The target is an aldo/keto reductase from Pseudomonadota. Its binding site is built mostly from loops, with some helical stretches, and mixes aromatic side chains with small polar and charged ones.

Target sequence: MQYTQLGNTGLVVSRLALGGSTFTSGDTSLGAFYKVGPELVDELVGMALDAGVTYFDTADVYASGQSEELLGAALKPHRDRIVLSTKVGNRGAGNREILHSGLSRRHVLWSVDQSLRRLGTDWIDVLIVHRTDPFTPLEEQLEALDAVVRAGKVRYLAYSNWPAWVAATALGMQKAMGLARFTHGQMYYSLLGRDVERDTLPMMAHHALGMTVWSPLAYGFLAGKYSSEDMKRDDNRFANFDWLRFDREQAFALLPIMEEIAARAGCSMAQLAIAWLLGRRGVDAVLLGATKAHQLADNLGAVAVSLSDEDRARLDQATGIAPLYPSSDWVEEDGLVAKRLGEQRK

Starting design, a helical minibinder of 88 residues: MTEEEKELAFLKELLERFKKVYKEHQELVAEAEPDDDEAWDKIYKLKNKLALIAKILLMDAFKVDGGKDVLSELLSVTDKNFFYQLIS

Predicted starting complex, target first:
Amino acid sequence: MQYTQLGNTGLVVSRLALGGSTFTSGDTSLGAFYKVGPELVDELVGMALDAGVTYFDTADVYASGQSEELLGAALKPHRDRIVLSTKVGNRGAGNREILHSGLSRRHVLWSVDQSLRRLGTDWIDVLIVHRTDPFTPLEEQLEALDAVVRAGKVRYLAYSNWPAWVAATALGMQKAMGLARFTHGQMYYSLLGRDVERDTLPMMAHHALGMTVWSPLAYGFLAGKYSSEDMKRDDNRFANFDWLRFDREQAFALLPIMEEIAARAGCSMAQLAIAWLLGRRGVDAVLLGATKAHQLADNLGAVAVSLSDEDRARLDQATGIAPLYPSSDWVEEDGLVAKRLGEQRK
Amino acid sequence: MTEEEKELAFLKELLERFKKVYKEHQELVAEAEPDDDEAWDKIYKLKNKLALIAKILLMDAFKVDGGKDVLSELLSVTDKNFFYQLIS
């Protein structure tokens, strides 16, 4: 297992993390084989710990709080040697949802107390803002987050799924107001989901923010099984796959390239996709999800995968994102300064 | 039945459960009064079930012959903006 500091902090995390988005204890609408209940959660947590995973992630909305309860129970014997993250900011239930939704001071304070109770612990290592709240003034959101840190209930703050300009604005306000700072963002990033490279990654590099990654397998597409007929099928059958936030033609063109590289590297397609992320600048940790133990075991093997510079370049070339104004103009026009600085370096 | 055939059958069952829960969710949202706390609590719980099922279908259906057809149907019967709320 590999380890790193989370952003510009003293917090050391494993480079692979276990996510609890599928953990549930009481949902009878699912078949037994797809229910990640207490027994399977204990197995997945045990497997992750044995592999050296120290970072575990959940959210208040996952299975209406059941994920926090299951993960908290499984981690209780290990609490002092792991990093535990959860999330706040999604809408609650009922007409009173207005009071139990978003990032108002009232909801943040209430939600953190509920998460502590469900997790069965006195503190959360990382509290993640799950989404933007466009209704609550940003100053109120940031003051509420600072309050739970100052109360000793939360150690570090992160955001998720924010536009780069909102995150940069928040960082400026936190500094000016003397508030607890965001240390990293949890963002979608994969071989087929590279939009974070336009604005988010440059903003993170400028502010020394870390990044943790969700959906490393592009919603499972990159670990899929495909026949030659699947690759030749009419666009109409898969017309809605662009809803998975990737270009379908680029996605199917990528698969043969990945198969060749994975065969030479002696790894699975899933392991290749994760290993590519682990080699990207600005990526601190990759979140793994699983519905079955063998999926997690395979994904954990990604830390042993080594990609040549040539193979990385082939993957990068096959998955490049279109330039968009104005992010495409945030470059040195002729590269002269960058070259001169490189030549002055001994 | 092979393990892969058993897997596809369960994915199809999950899709049918998704469709039933989605219909119930849509009907409750259309009918619930703003001050009906019990109805809106149920709407919240149904949405979380839909999110769970959608994530499982995305994680596993690509790995199974015929699973892509299950995903194609999931996407065709679901409102696009609602689907983004489930998976992010």

All structures, and all effects on binding, are computed rather than measured. Each candidate is made from the incumbent, the best design so far, and compared with it.

The first candidate carries L58M in binder helix 2, where Leu58 rests against the target's Tyr219 and Leu244. Affinity is expected to stay about the same, and the starting design remains the incumbent. Methionine reaches the same partners, which suggests that either hydrophobic side chain can fill this space.

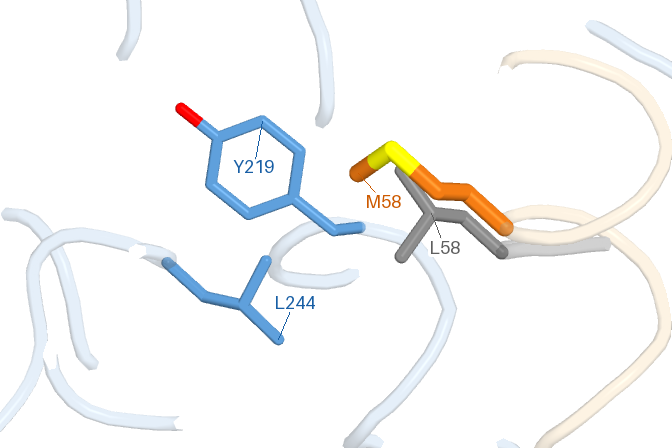
L58M, with the old side chain in gray, the new one in orange and target residues Tyr219 and Leu244 in blue. These views use one predicted model apiece and draw its polar contacts as dashes; the text goes by what most predictions agree on, which may be fewer bonds.

K80E reverses the charge of Lys80, a helix 4 residue lying against the target's Trp243. The mutation is expected to reduce affinity and is dropped. Glutamate still touches Trp243, but binder Leu58 and Phe83 lose target Leu244, and binder Lys55 loses target Ser21. A salt bridge appears between binder Asp60 and target Lys292. Lysine may suit the electron-rich indole better than a carboxylate does.

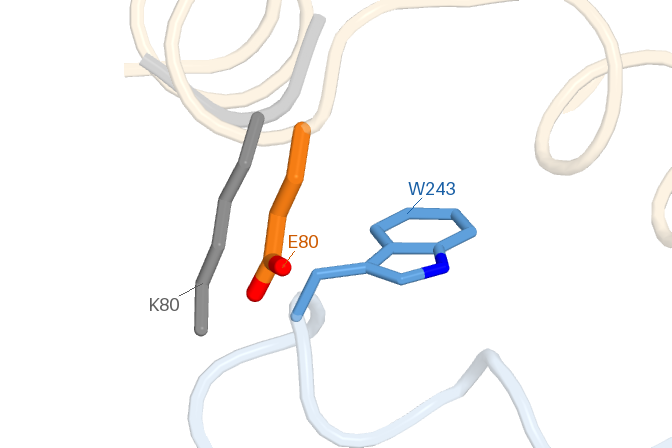
K80E beside the target's Trp243.

F62V alters helix 2, where Phe62 nestles among target Gly220, Phe221, Tyr226, Phe241 and Leu244 and shares a backbone hydrogen bond with target Lys225. Reduced affinity is expected, so phenylalanine stays. Valine keeps the hydrogen bond and touches the target's Gly220, Gly224 and Tyr226, but no longer reaches Phe221, Phe241 or Leu244. It is probably too short to fill this hydrophobic pocket.

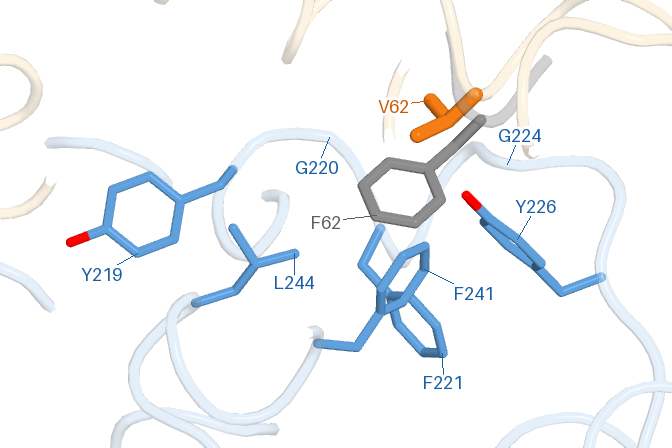
F62V among target residues including Gly220, Phe221, Tyr226, Phe241 and Leu244.

F62R puts arginine in place of the same ring, amid the same target residues. This candidate is expected to reduce affinity sharply and is discarded. The modelling yields no reliable arrangement of the complex, so new contacts cannot be described. A likely cause is the cost of burying a charge in a largely nonpolar pocket.

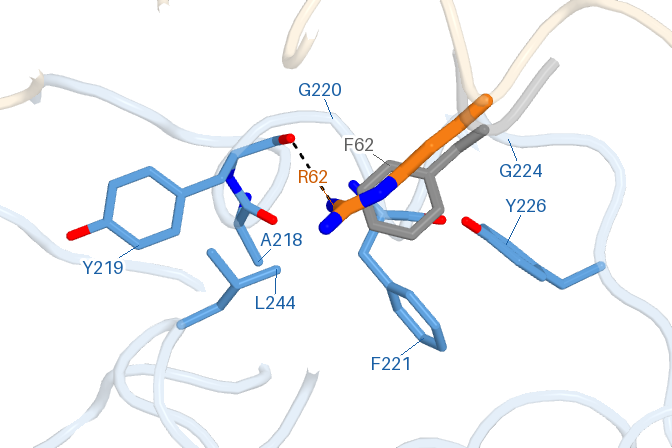
F62R with target residues including Tyr219, Phe221, Tyr226 and Leu244.

Next is M59Q in helix 2, where Met59 contacts the target's Thr22, Gly289 and Thr291. Predicted affinity is essentially unchanged, and the incumbent stands. Glutamine stays against Thr291, gives up Thr22, and hydrogen bonds to target Gln295 and the Gly289 backbone. The polar bonds may roughly repay the lost packing.

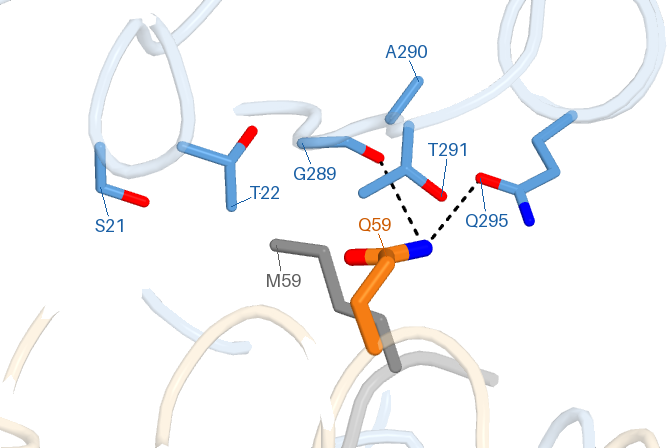
M59Q near target Thr22, Gly289, Thr291 and Gln295.

K55H replaces a helix 2 lysine that leans on the target's Ser21. It is expected to enhance affinity, and this candidate becomes the incumbent. Histidine keeps the contact and adds a hydrogen bond to Ser21. Elsewhere, binder Lys49, Lys68 and Ser72 gain contacts with target Asp27, Phe241 and Asn240, respectively, while binder Leu58 loses target Leu244. A compact, mostly neutral ring plausibly suits the small polar serine better than a long, charged chain.

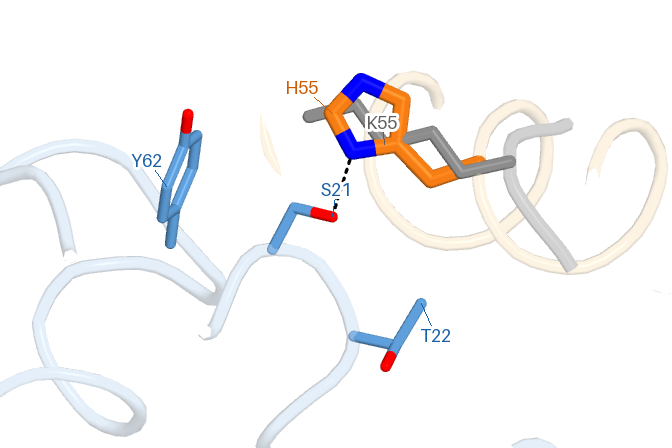
K55H with target Ser21, Thr22 and Tyr62.

On that background, L71V shortens a helix 3 leucine that touches the target's Phe241. Enhanced affinity is expected, and the incumbent is now K55H+L71V. Valine still meets Phe241, and the only other difference is a lost salt bridge between binder Asp60 and target Lys35. These contacts do not explain the gain.

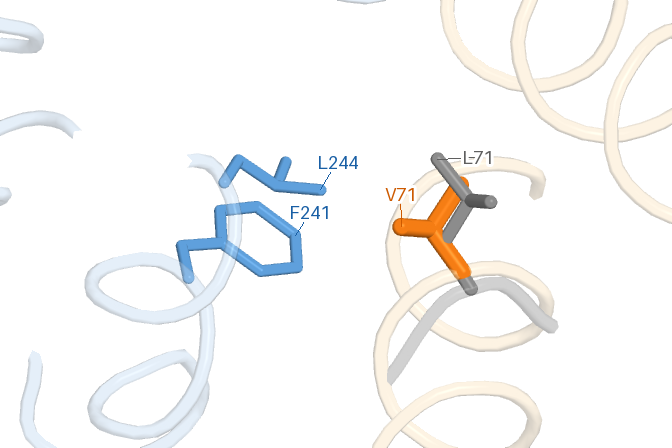
L71V beside target Phe241 and Leu244.

In helix 4, I87M exchanges the branched Ile87, which sits against the target's Tyr219, for an unbranched side chain. The mutation is expected to leave affinity much as it is and is not kept. Methionine also meets Tyr219, so the contact seems tolerant of either shape.

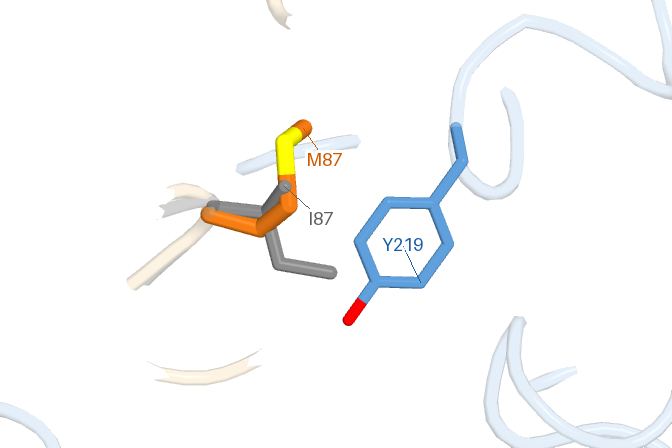
I87M next to target Tyr219.

R17Q removes a positive charge from helix 1, where the incumbent's Arg17 only grazes target Ser29 and Leu30. No appreciable change in affinity is expected, and arginine stays. Glutamine just brushes Ser29; farther off, binder Tyr44 picks up target Gly92 and binder Asn48 loses its packing against target Ser64. Position 17 probably contributes little with either residue.

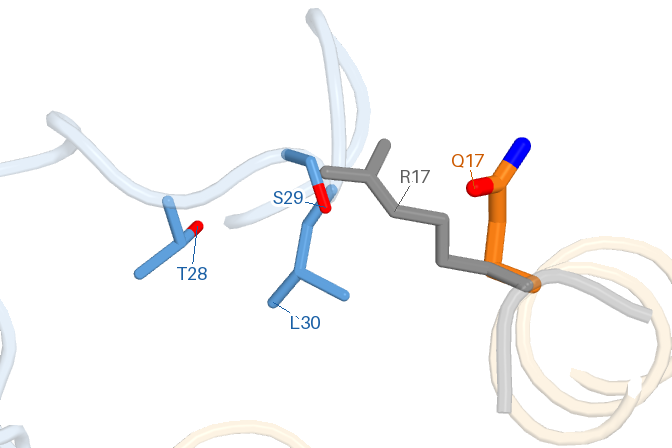
R17Q near target Thr28, Ser29 and Leu30.

I56V trims a carbon from Ile56, a helix 2 residue in contact with the target's Thr22. Expected affinity holds level, leaving the incumbent in place. Valine retains Thr22 and also touches target Thr291. The similar branched side chains appear interchangeable here, despite the added contact.

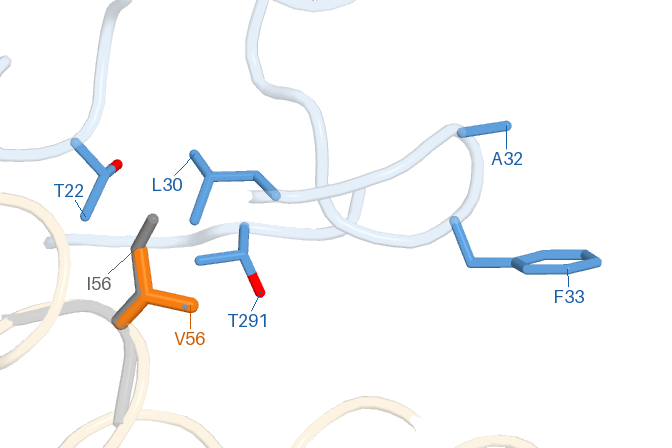
I56V with target residues including Thr22, Leu30 and Thr291.

K49D reverses a charge in helix 2, at a lysine that has no persistent target contact in the current incumbent. The mutation is expected to enhance affinity and is carried forward, giving K55H+L71V+K49D. Aspartate settles against target Thr28 and Ser29, hydrogen bonding to both the backbone and side chain of Ser29. Binder Lys45 gains a hydrogen bond to the backbone of target Asp27, binder Ile56 reaches target Lys35, and binder Asp60 switches its salt bridge from target Lys292 to Lys35. The likely benefit is that a short carboxylate can accept hydrogen bonds from this loop, which lysine's amine cannot.

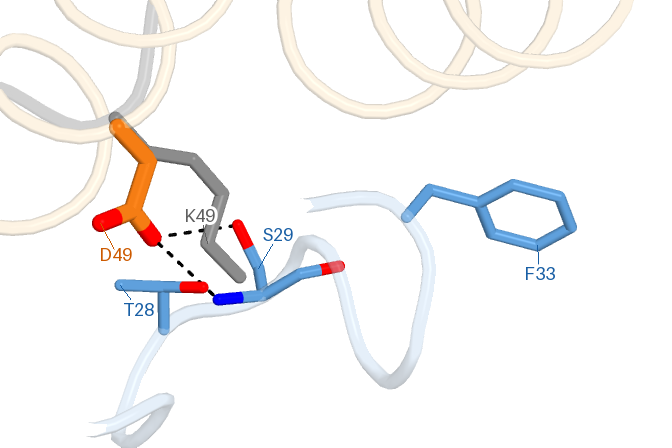
K49D with target Thr28, Ser29 and Phe33.

V64Q falls in the loop after binder helix 2, where Val64 makes only glancing contact with the target's Lys225. Affinity is predicted to be about equal, so valine is retained. Glutamine comes no more firmly into contact with Lys225, suggesting that this position is peripheral.

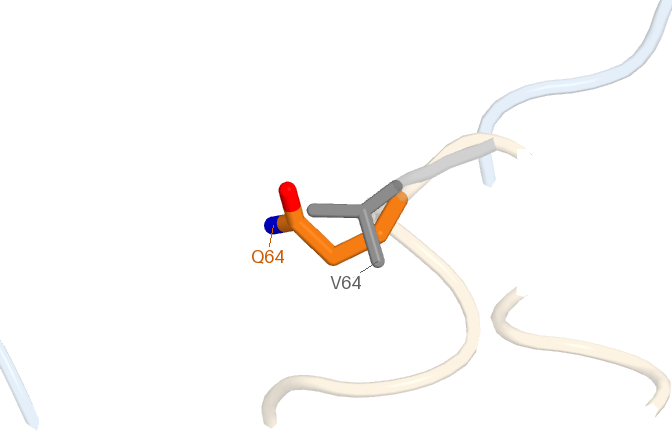
V64Q, with no target residue close enough to be drawn.

In the same loop, D65Q neutralizes an aspartate that lies against target Lys225 and forms a salt bridge with it. The candidate is expected to preserve affinity and does not replace the incumbent. Glutamine has no lasting contact with the target. The salt bridge may be worth little, as is common when water competes for both charges.

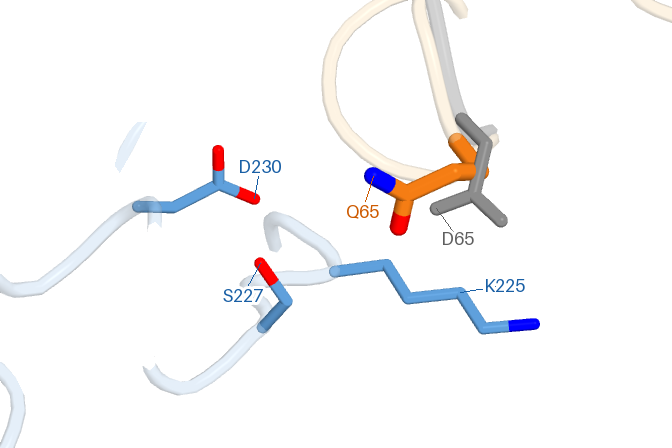
D65Q near target Lys225, Ser227 and Asp230.

F10E introduces an acid in helix 1, where Phe10 lies against the target's Phe33 and Lys35. Little change in affinity is expected, and phenylalanine remains. Glutamate loses Phe33 but forms a salt bridge with Lys35. Binder Glu7 and Asp60 lose their own bridges to that lysine, Asp60 pairs with target Lys292, and binder His55 loses its hydrogen bond to target Ser21. The gains and losses may cancel.

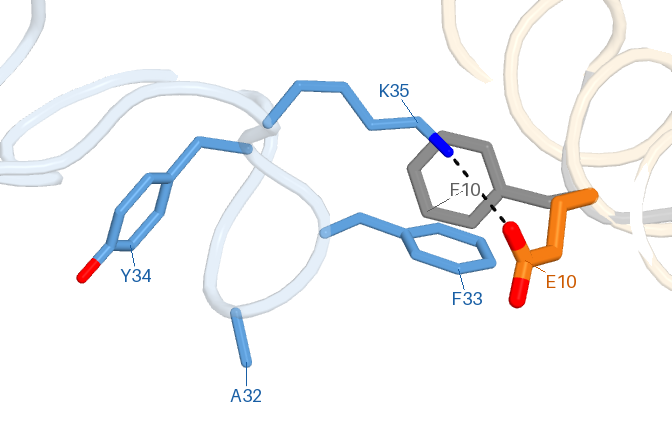
F10E beside target Ala32, Phe33, Tyr34 and Lys35.

W40Y places a smaller aromatic residue in helix 2, at a tryptophan with no consistent target partner in the incumbent. Predicted affinity is comparable, and the mutation is left out. Tyrosine finds no stable partner either, which probably accounts for the indifference.

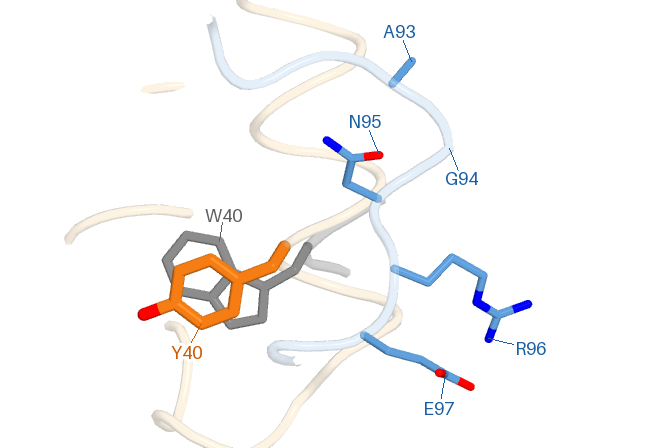
W40Y with the target stretch from Ala93 to Glu97.

E33S swaps serine for Glu33, a binder loop residue that makes no sustained contact with the target. This is expected to have little effect on affinity, and the incumbent is unchanged. Serine likewise stays unengaged, so the charge here seems unimportant to the interface.

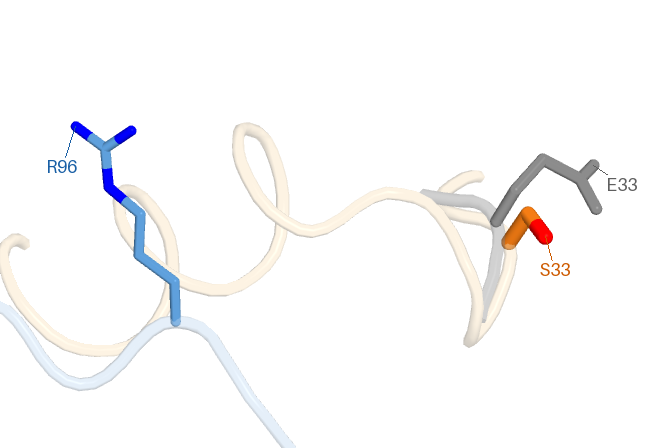
E33S and the target's Arg96.

The best design overall is K55H+L71V+K49D. Together, its mutations are expected to enhance affinity greatly over the start, and its interface is modelled with confidence.

Final sequence: MTEEEKELAFLKELLERFKKVYKEHQELVAEAEPDDDEAWDKIYKLKNDLALIAHILLMDAFKVDGGKDVVSELLSVTDKNFFYQLIS

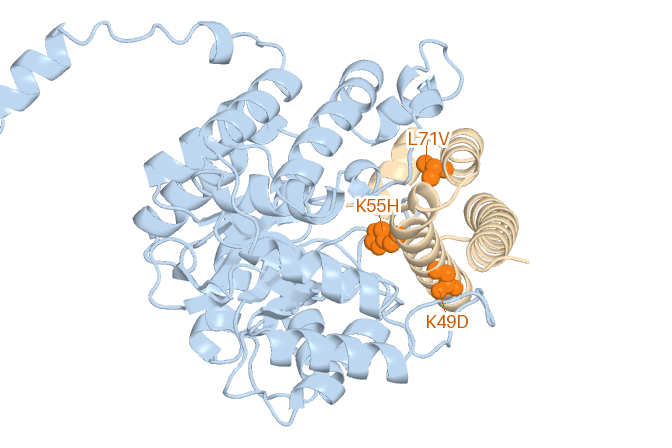
The final complex, with the target in pale blue, the binder in pale orange and side chains that differ from the start as orange spheres.

The predictions favor a binder that anchors helix 2 with a large aromatic side chain at position 62, set against the target's Gly220, Phe221, Phe241 and Leu244. Along the same helix, they favor compact hydrogen-bonding residues facing the target's polar loop: histidine at 55 for Ser21 and aspartate at 49 for Ser29. Valine is preferred to leucine at 71, beside target Phe241, for reasons that remain unclear, and lysine is preferred to glutamate at 80, beside target Trp243.

Binder positions 56, 58 and 87 accept the similar hydrophobic residues tried, while 10 and 59 can trade packing for polar bonds. The mutations at 17, 33, 40, 64 and 65 make little predicted difference, even where a salt bridge is lost. The changes to avoid, on these predictions, are glutamate at 80, a small side chain such as valine at 62 and, above all, arginine in place of that phenylalanine.